A binder at this site on the acyl-coenzyme A thioesterase THEM4 from Desulfuromonadales has to cover hydrophobic side chains on exposed strands while accommodating the charges and backbone groups around them. Here the binder is a nanobody. Every structure and binding effect described is predicted, and none is measured.

Target sequence: MEVLSDDQCFVCGPANPQGLHADFVVDKEGRRAHCVIRIPSQFQGWQGLVHGGILATLLDEAGVYACRATGEHFVTAELTVKYKLPVPVETELLVFAEVVEQKKKIHFVQARVEADGKLLAESSSRIFAITPKG

Starting nanobody: EVQLVESGGGVVQPGGSLRLSCAASGFPVSKLDMYWYRQAAGIERELIASILTSATILYVDSVKGRFTISRDNSENTMYLQMNSLRAEDTGLYYCAAILIESGGGRRYWGQGTLVTVSS

Structure prediction before any mutation:
Amino acid sequence: MEVLSDDQCFVCGPANPQGLHADFVVDKEGRRAHCVIRIPSQFQGWQGLVHGGILATLLDEAGVYACRATGEHFVTAELTVKYKLPVPVETELLVFAEVVEQKKKIHFVQARVEADGKLLAESSSRIFAITPKG
Amino acid sequence: EVQLVESGGGVVQPGGSLRLSCAASGFPVSKLDMYWYRQAAGIERELIASILTSATILYVDSVKGRFTISRDNSENTMYLQMNSLRAEDTGLYYCAAILIESGGGRRYWGQGTLVTVSS
Repeated sequence: MEVLSDDQCFVCGPANPQGLHADFVVDKEGRRAHCVIRIPSQFQGWQGLVHGGILATLLDEAGVYACRATGEHFVTAELTVKYKLPVPVETELLVFAEVVEQKKKIHFVQARVEADGKLLAESSSRIFAITPKG
Repeated sequence: EVQLVESGGGVVQPGGSLRLSCAASGFPVSKLDMYWYRQAAGIERELIASILTSATILYVDSVKGRFTISRDNSENTMYLQMNSLRAEDTGLYYCAAILIESGGGRRYWGQGTLVTVSS
């Protein structure tokens, strides 16, 4: 499978006017990534609360960025999200992800969303490296 | 607009120490997510330490236990205390800040300060 980037990613793409514009900070050595973000009210589900699907996109994207120490192209095969507490819109959030295990091309990633030191959501995922054929 | 000015770089022997400063203007450091990066010749700029508005502090493994990031809100300055310096710590050190806004953030960079570790 071949994939191409055009800066239009809904989560992090700087060229997508409808996106979240998440700015991920990557620790390649530690295989971790984080982002601090305030989610606008246009992404709410219930009144004043971030839609659970939007949280899932942030958790997924953070996991992909955590994998970038081993390459640039990844696809998520499985993402499981546990929602712990409601997440208000327009609130400063810390999104973390870390690669906790790797078997060949399969990266096992844990991620979380926090506010004020409290865990609001967390995820586990399996993310596959895609090797461009040359 | 946020402006960042690094200082404190210089030449030091292996095992020595330096303290880098990142003076901020235009916004309080207590309200910025702040970062130290370094760039060795021929290599991309890489993250080494973070101090977030939440007071969360993160280090990359190669500096953990040797470097300490901190900030002084009264001087509006972030610091990096670098101990037990090694030749591989040589490089241009940048501070960076992210001001978080609704739907994204704005990233600011300093001009860099040079650290040379030579025997």

Numbering is sequential along each chain, without an antibody scheme. Initially, the nanobody's Y35, L52, L58 and I100 cover the target's strands, while CDR3 reaches the adjoining loops. Each step alters the parent sequence, meaning the best nanobody so far.

G103T is flagged for a possible loss of affinity. The backbone of this CDR3 glycine hydrogen-bonds to target H21 and to the backbone of target R38. Threonine only grazes the loops, and the neighbouring S102 loses its bond to target E90. A branched side chain probably keeps the backbone from approaching closely.

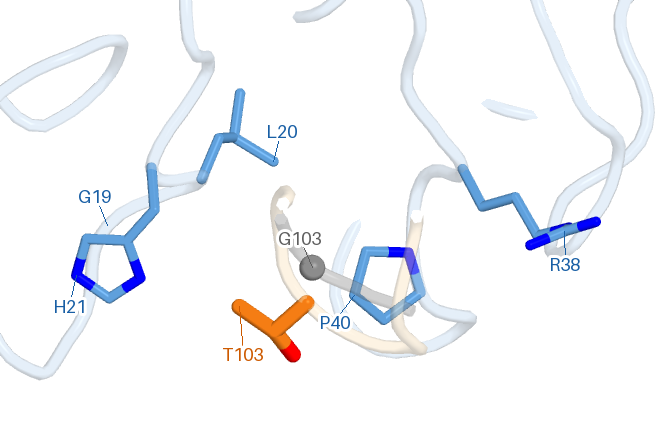
G103T beside target G19, L20, H21, R38 and P40, with the old residue gray, the new one orange and the target blue. These views use one predicted model apiece and draw its polar contacts as dashes; only those that persist from model to model count as bonds in the text.

After T56L+L58M+I100V, predicted affinity is much lower. In the parent sequence, T56 makes no steady contact, L58 rests against target H34, and I100 covers target V36, I37 and R38. The variant cannot be placed reliably, so its contacts cannot explain the loss.

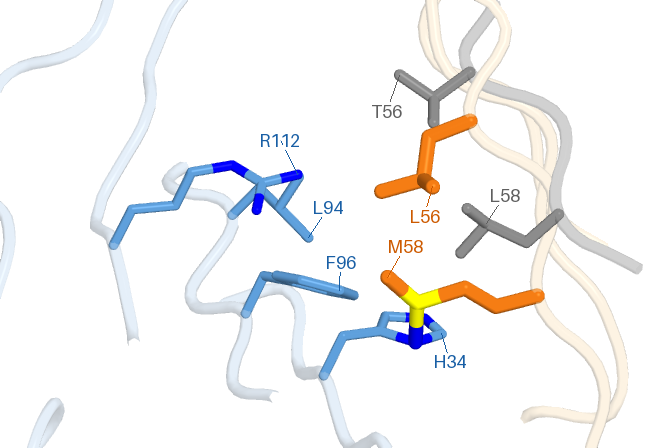
L58M and T56L with target H34, L94, F96 and R112.

With G104Y, binding is expected to fall far below that of the parent sequence. This CDR3 glycine only brushes target L20 and H21, yet tyrosine leaves no dependable binding orientation. The loop may need glycine's flexibility or lack room for a ring.

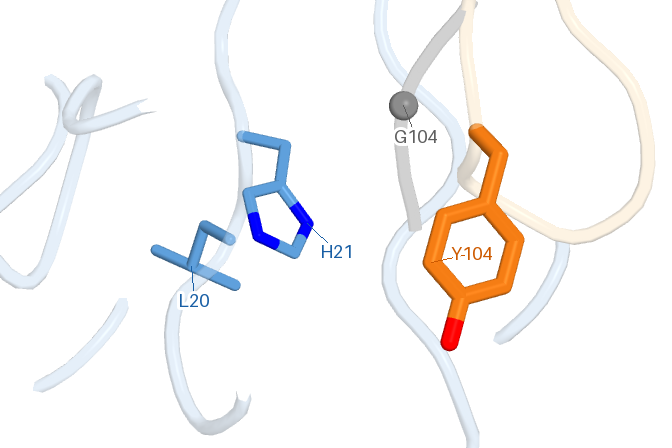
G104Y laid onto the parent's pose, near target L20 and H21.

G103L draws a flag for a large predicted affinity loss. Where glycine bonds to target H21 and R38, leucine gives no trustworthy complex. Taken with threonine, this suggests that the position has little tolerance for a side chain, polar or hydrophobic.

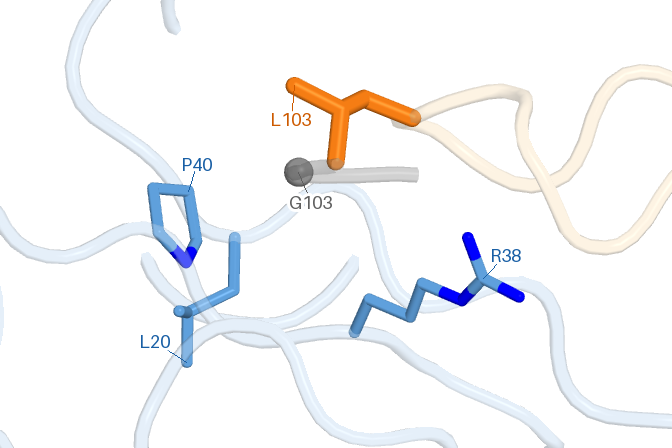
G103L laid onto the parent's pose, near target L20, R38 and P40.

After E101Y+G103M+G104Y, computed affinity drops steeply. E101 has only a glancing contact with target R38 to lose, but both glycines acquire bulk, and the binding geometry becomes uncertain. That fits the earlier glycine results without isolating a cause.

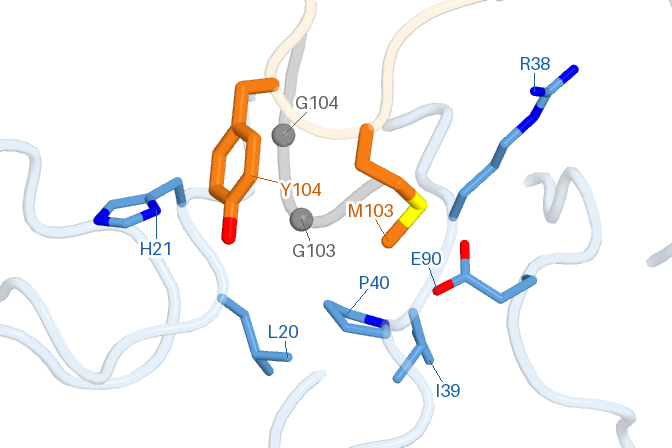
G103M and G104Y laid onto the parent's pose, with target L20, H21, R38, I39, P40 and E90.

Once I100V+E101L is introduced, binding is expected to increase, and this becomes the parent sequence. Valine covers target V36, I37 and R38 as isoleucine does, while leucine, like glutamate, merely skims target R38. These similar contacts do not explain the gain, and neither change can be credited alone.

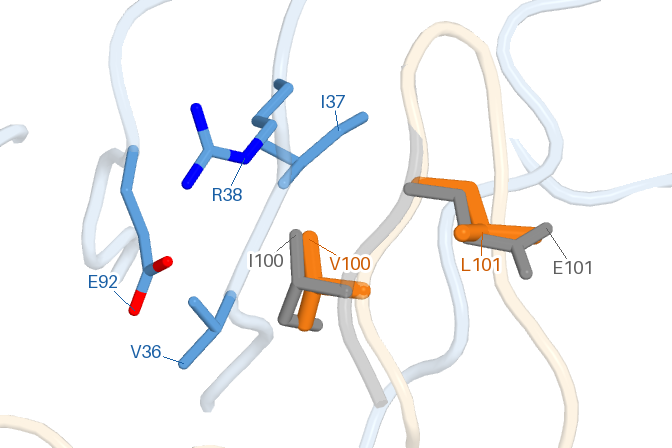
I100V and E101L with target V36, I37, R38 and E92.

The flag on Y35F+L52V+R107Y is a large predicted loss of affinity. The changes remove the hydroxyl with which Y35 bonds to target H34, shorten the leucine lying against target L94, and take away the charge paired with target D23. No reliable complex emerges, and any of these losses could matter.

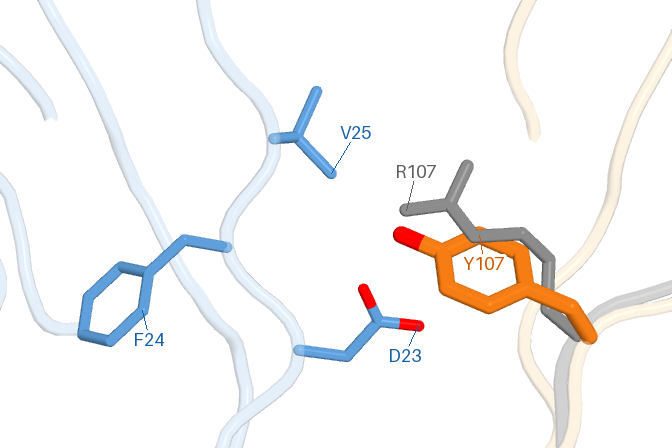
R107Y laid onto the parent's pose, beside target D23, F24 and V25.

After I98V+S102N, modelled affinity is far lower. In CDR3, position 98 loses its packing against target D23, and asparagine fails to keep serine's hydrogen bond to target E90. Binder G104 gains backbone bonds to target L20 and H21, but G103 loses its bond to that histidine, and Y35 and L47 lose packing against target H34 and D27, respectively. The disturbance seems to spread beyond the loop.

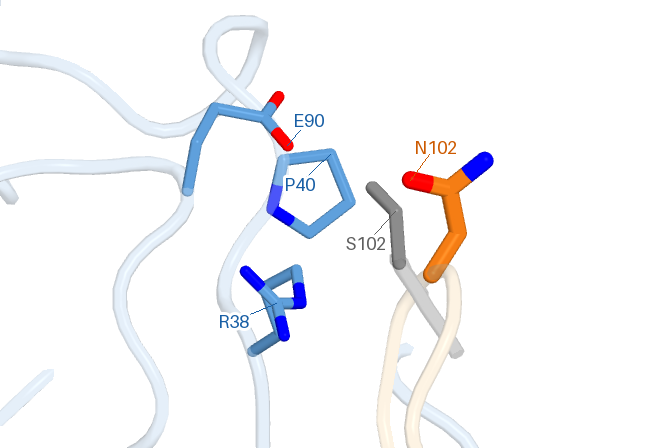
S102N with target R38, P40 and E90.

With Y35F+R107N, binding is expected to decrease sharply, and the nanobody's placement is unresolved. Binder L52 is intact this time, so giving up the hydrogen bond to target H34 together with the salt bridge to target D23 may be damaging enough.

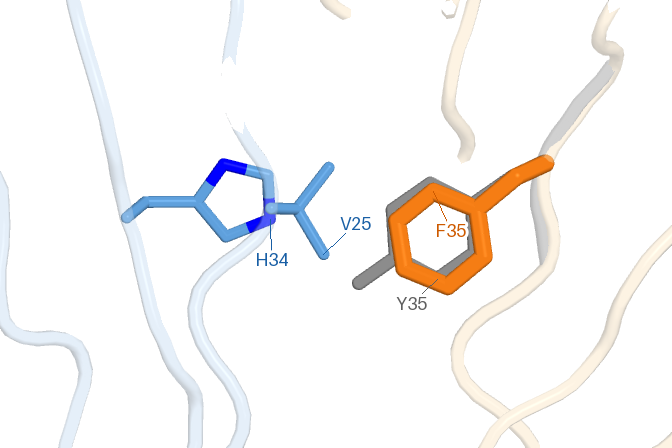
Y35F laid onto the parent's pose, beside target V25 and H34.

S102Y is flagged for a possible affinity loss. Tyrosine trades serine's hydrogen bond to target E90 for packing against target P40. Binder V100 and G104 gain backbone bonds to target R38 and L20, while G103 loses its bond to target H21. The new contacts apparently do not make up for the original polar ones.

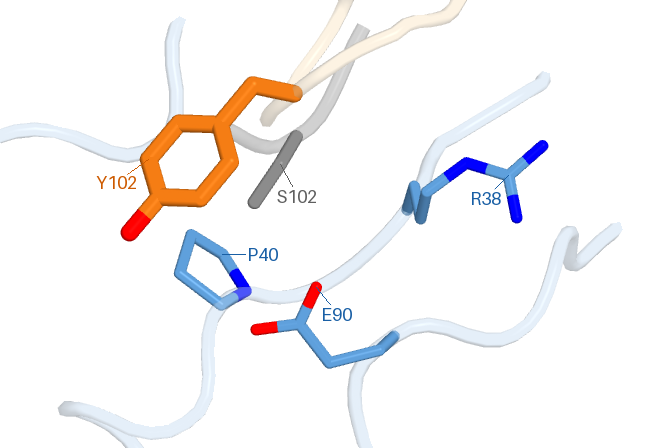
S102Y with target R38, P40 and E90.

After L52T+R107S, predicted affinity is much lower, with no convincing bound arrangement. Threonine offers less hydrophobic surface to target L94, and serine has neither the reach nor the charge to form a salt bridge with target D23. Either could account for the result.

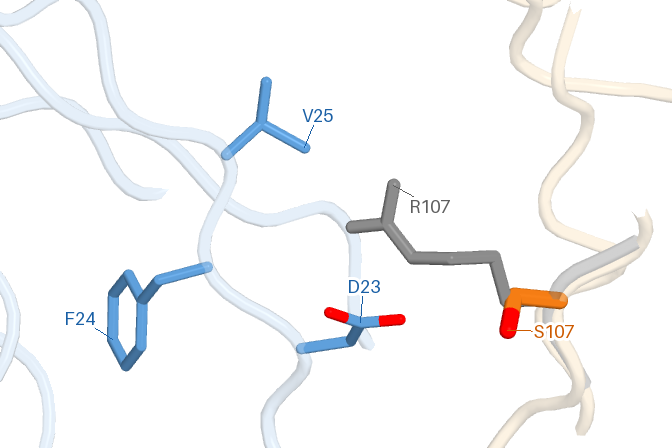
R107S laid onto the parent's pose, beside target D23, F24 and V25.

Once S102E+G103V is introduced, binding is expected to weaken greatly. Glutamate would bring a negative charge to where serine bonds to target E90, and valine adds bulk where glycine meets the backbone of target R38. Repulsion and crowding are plausible, though the complex is too uncertain to show either.

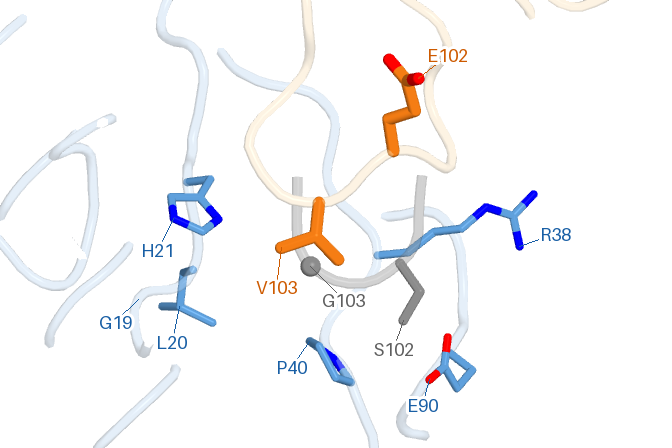
G103V and S102E laid onto the parent's pose, with target G19, L20, H21, R38, P40 and E90.

G105N is flagged for a possible affinity gain and joins the parent sequence. This CDR3 glycine has no steady contact, whereas asparagine hydrogen-bonds to the backbone of target V36. Binder L58 also gains packing against target F96, and V100 against target E92. The amide probably helps fasten the loop to the strand.

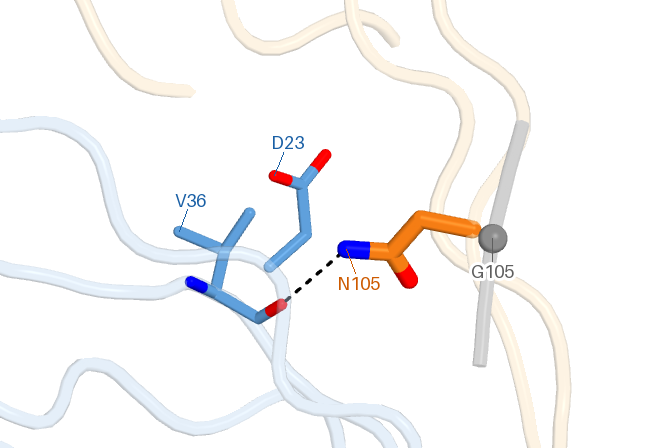
G105N with target D23 and V36.

After D33A+T56L+L58M, predicted affinity is higher, and all three changes are carried forward. In CDR1, alanine gives up most of the contact with target V36 but removes a negative charge near target E92. In CDR2, L56 grazes target L94, and M58 keeps leucine's packing against target H34 and F96. Relief of repulsion is a reasonable explanation, although D33A is not isolated. The same CDR2 pair appears in an earlier large predicted loss, so its effect may depend on the surrounding sequence.

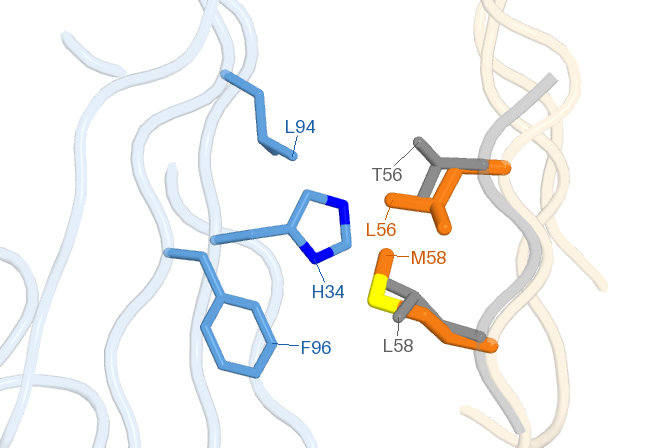
L58M and T56L with target H34, L94 and F96.

With M58Q+G103F, binding is expected to fall far below that of the parent sequence. Polar glutamine keeps only faint contact with the rings of target H34 and F96, and phenylalanine forfeits glycine's backbone bonds. Binder L52 and S102 also lose packing against target V36 and R38. Both changes probably contribute.

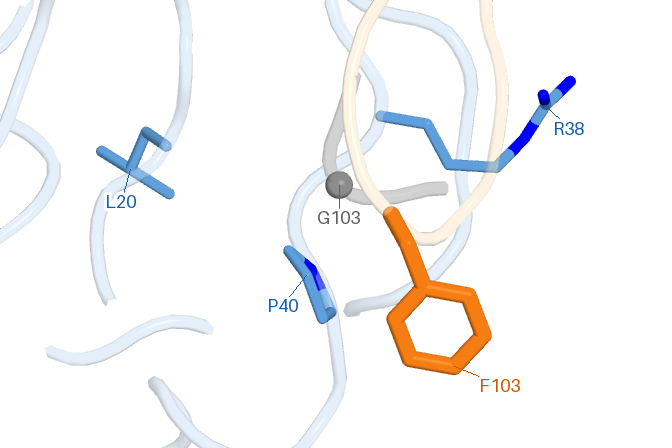
G103F with target L20, R38 and P40.

T53H+V100N+N105W is flagged for a large predicted affinity loss. It replaces the threonine bonded to target E92, puts a polar amide where valine covers target V36 and I37, and swaps the asparagine bonded to the target's backbone for a bulky ring. Without a reliable complex, the effects cannot be separated.

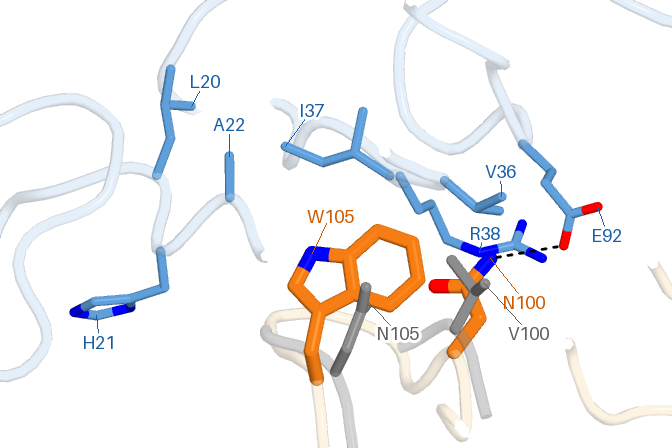
V100N and N105W laid onto the parent's pose, with target L20, H21, A22, V36, I37, R38 and E92.

The best design carries D33A+T56L+L58M+I100V+E101L+G105N. It has a confidently modelled interface and is predicted to bind far better than the starting nanobody.

Final sequence: EVQLVESGGGVVQPGGSLRLSCAASGFPVSKLAMYWYRQAAGIERELIASILTSALIMYVDSVKGRFTISRDNSENTMYLQMNSLRAEDTGLYYCAAILVLSGGNRRYWGQGTLVTVSS

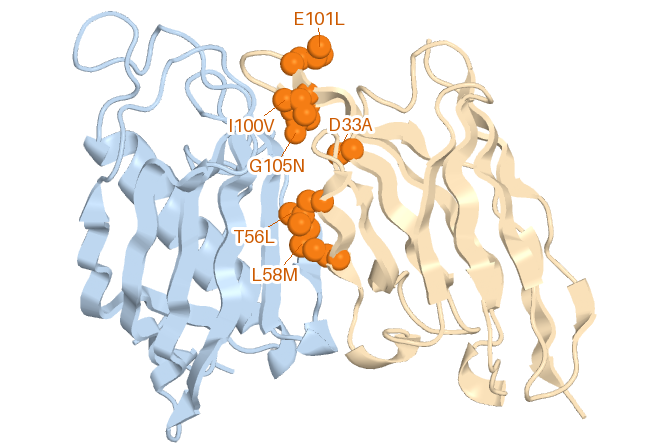
The final complex, with the target pale blue, the binder pale orange and side chains that differ from the start as orange spheres.

The predictions favor moderately sized hydrophobic side chains over the strands: binder L52 against target V36 and L94, M58 against target H34 and F96, and V100 across target V36 to R38. Around these, they favor matched polar partners, with binder Y35, T53, S102 and R107 meeting target H34, E92, E90 and D23, respectively, and binder N105 bonding to the backbone of target V36. Of these positions, only 102 and 105 are tested alone. The framework's L47, V60, D61 and S62 also contact the target but are never varied.

The predictions also favor keeping glycine at binder positions 103 and 104, which probably lets CDR3 lie close against the target's loops. They argue against bulk there and against larger replacements for S102. More tentatively, they argue against an acid at binder position 33 and polar substitutes at 52, 58 and 100.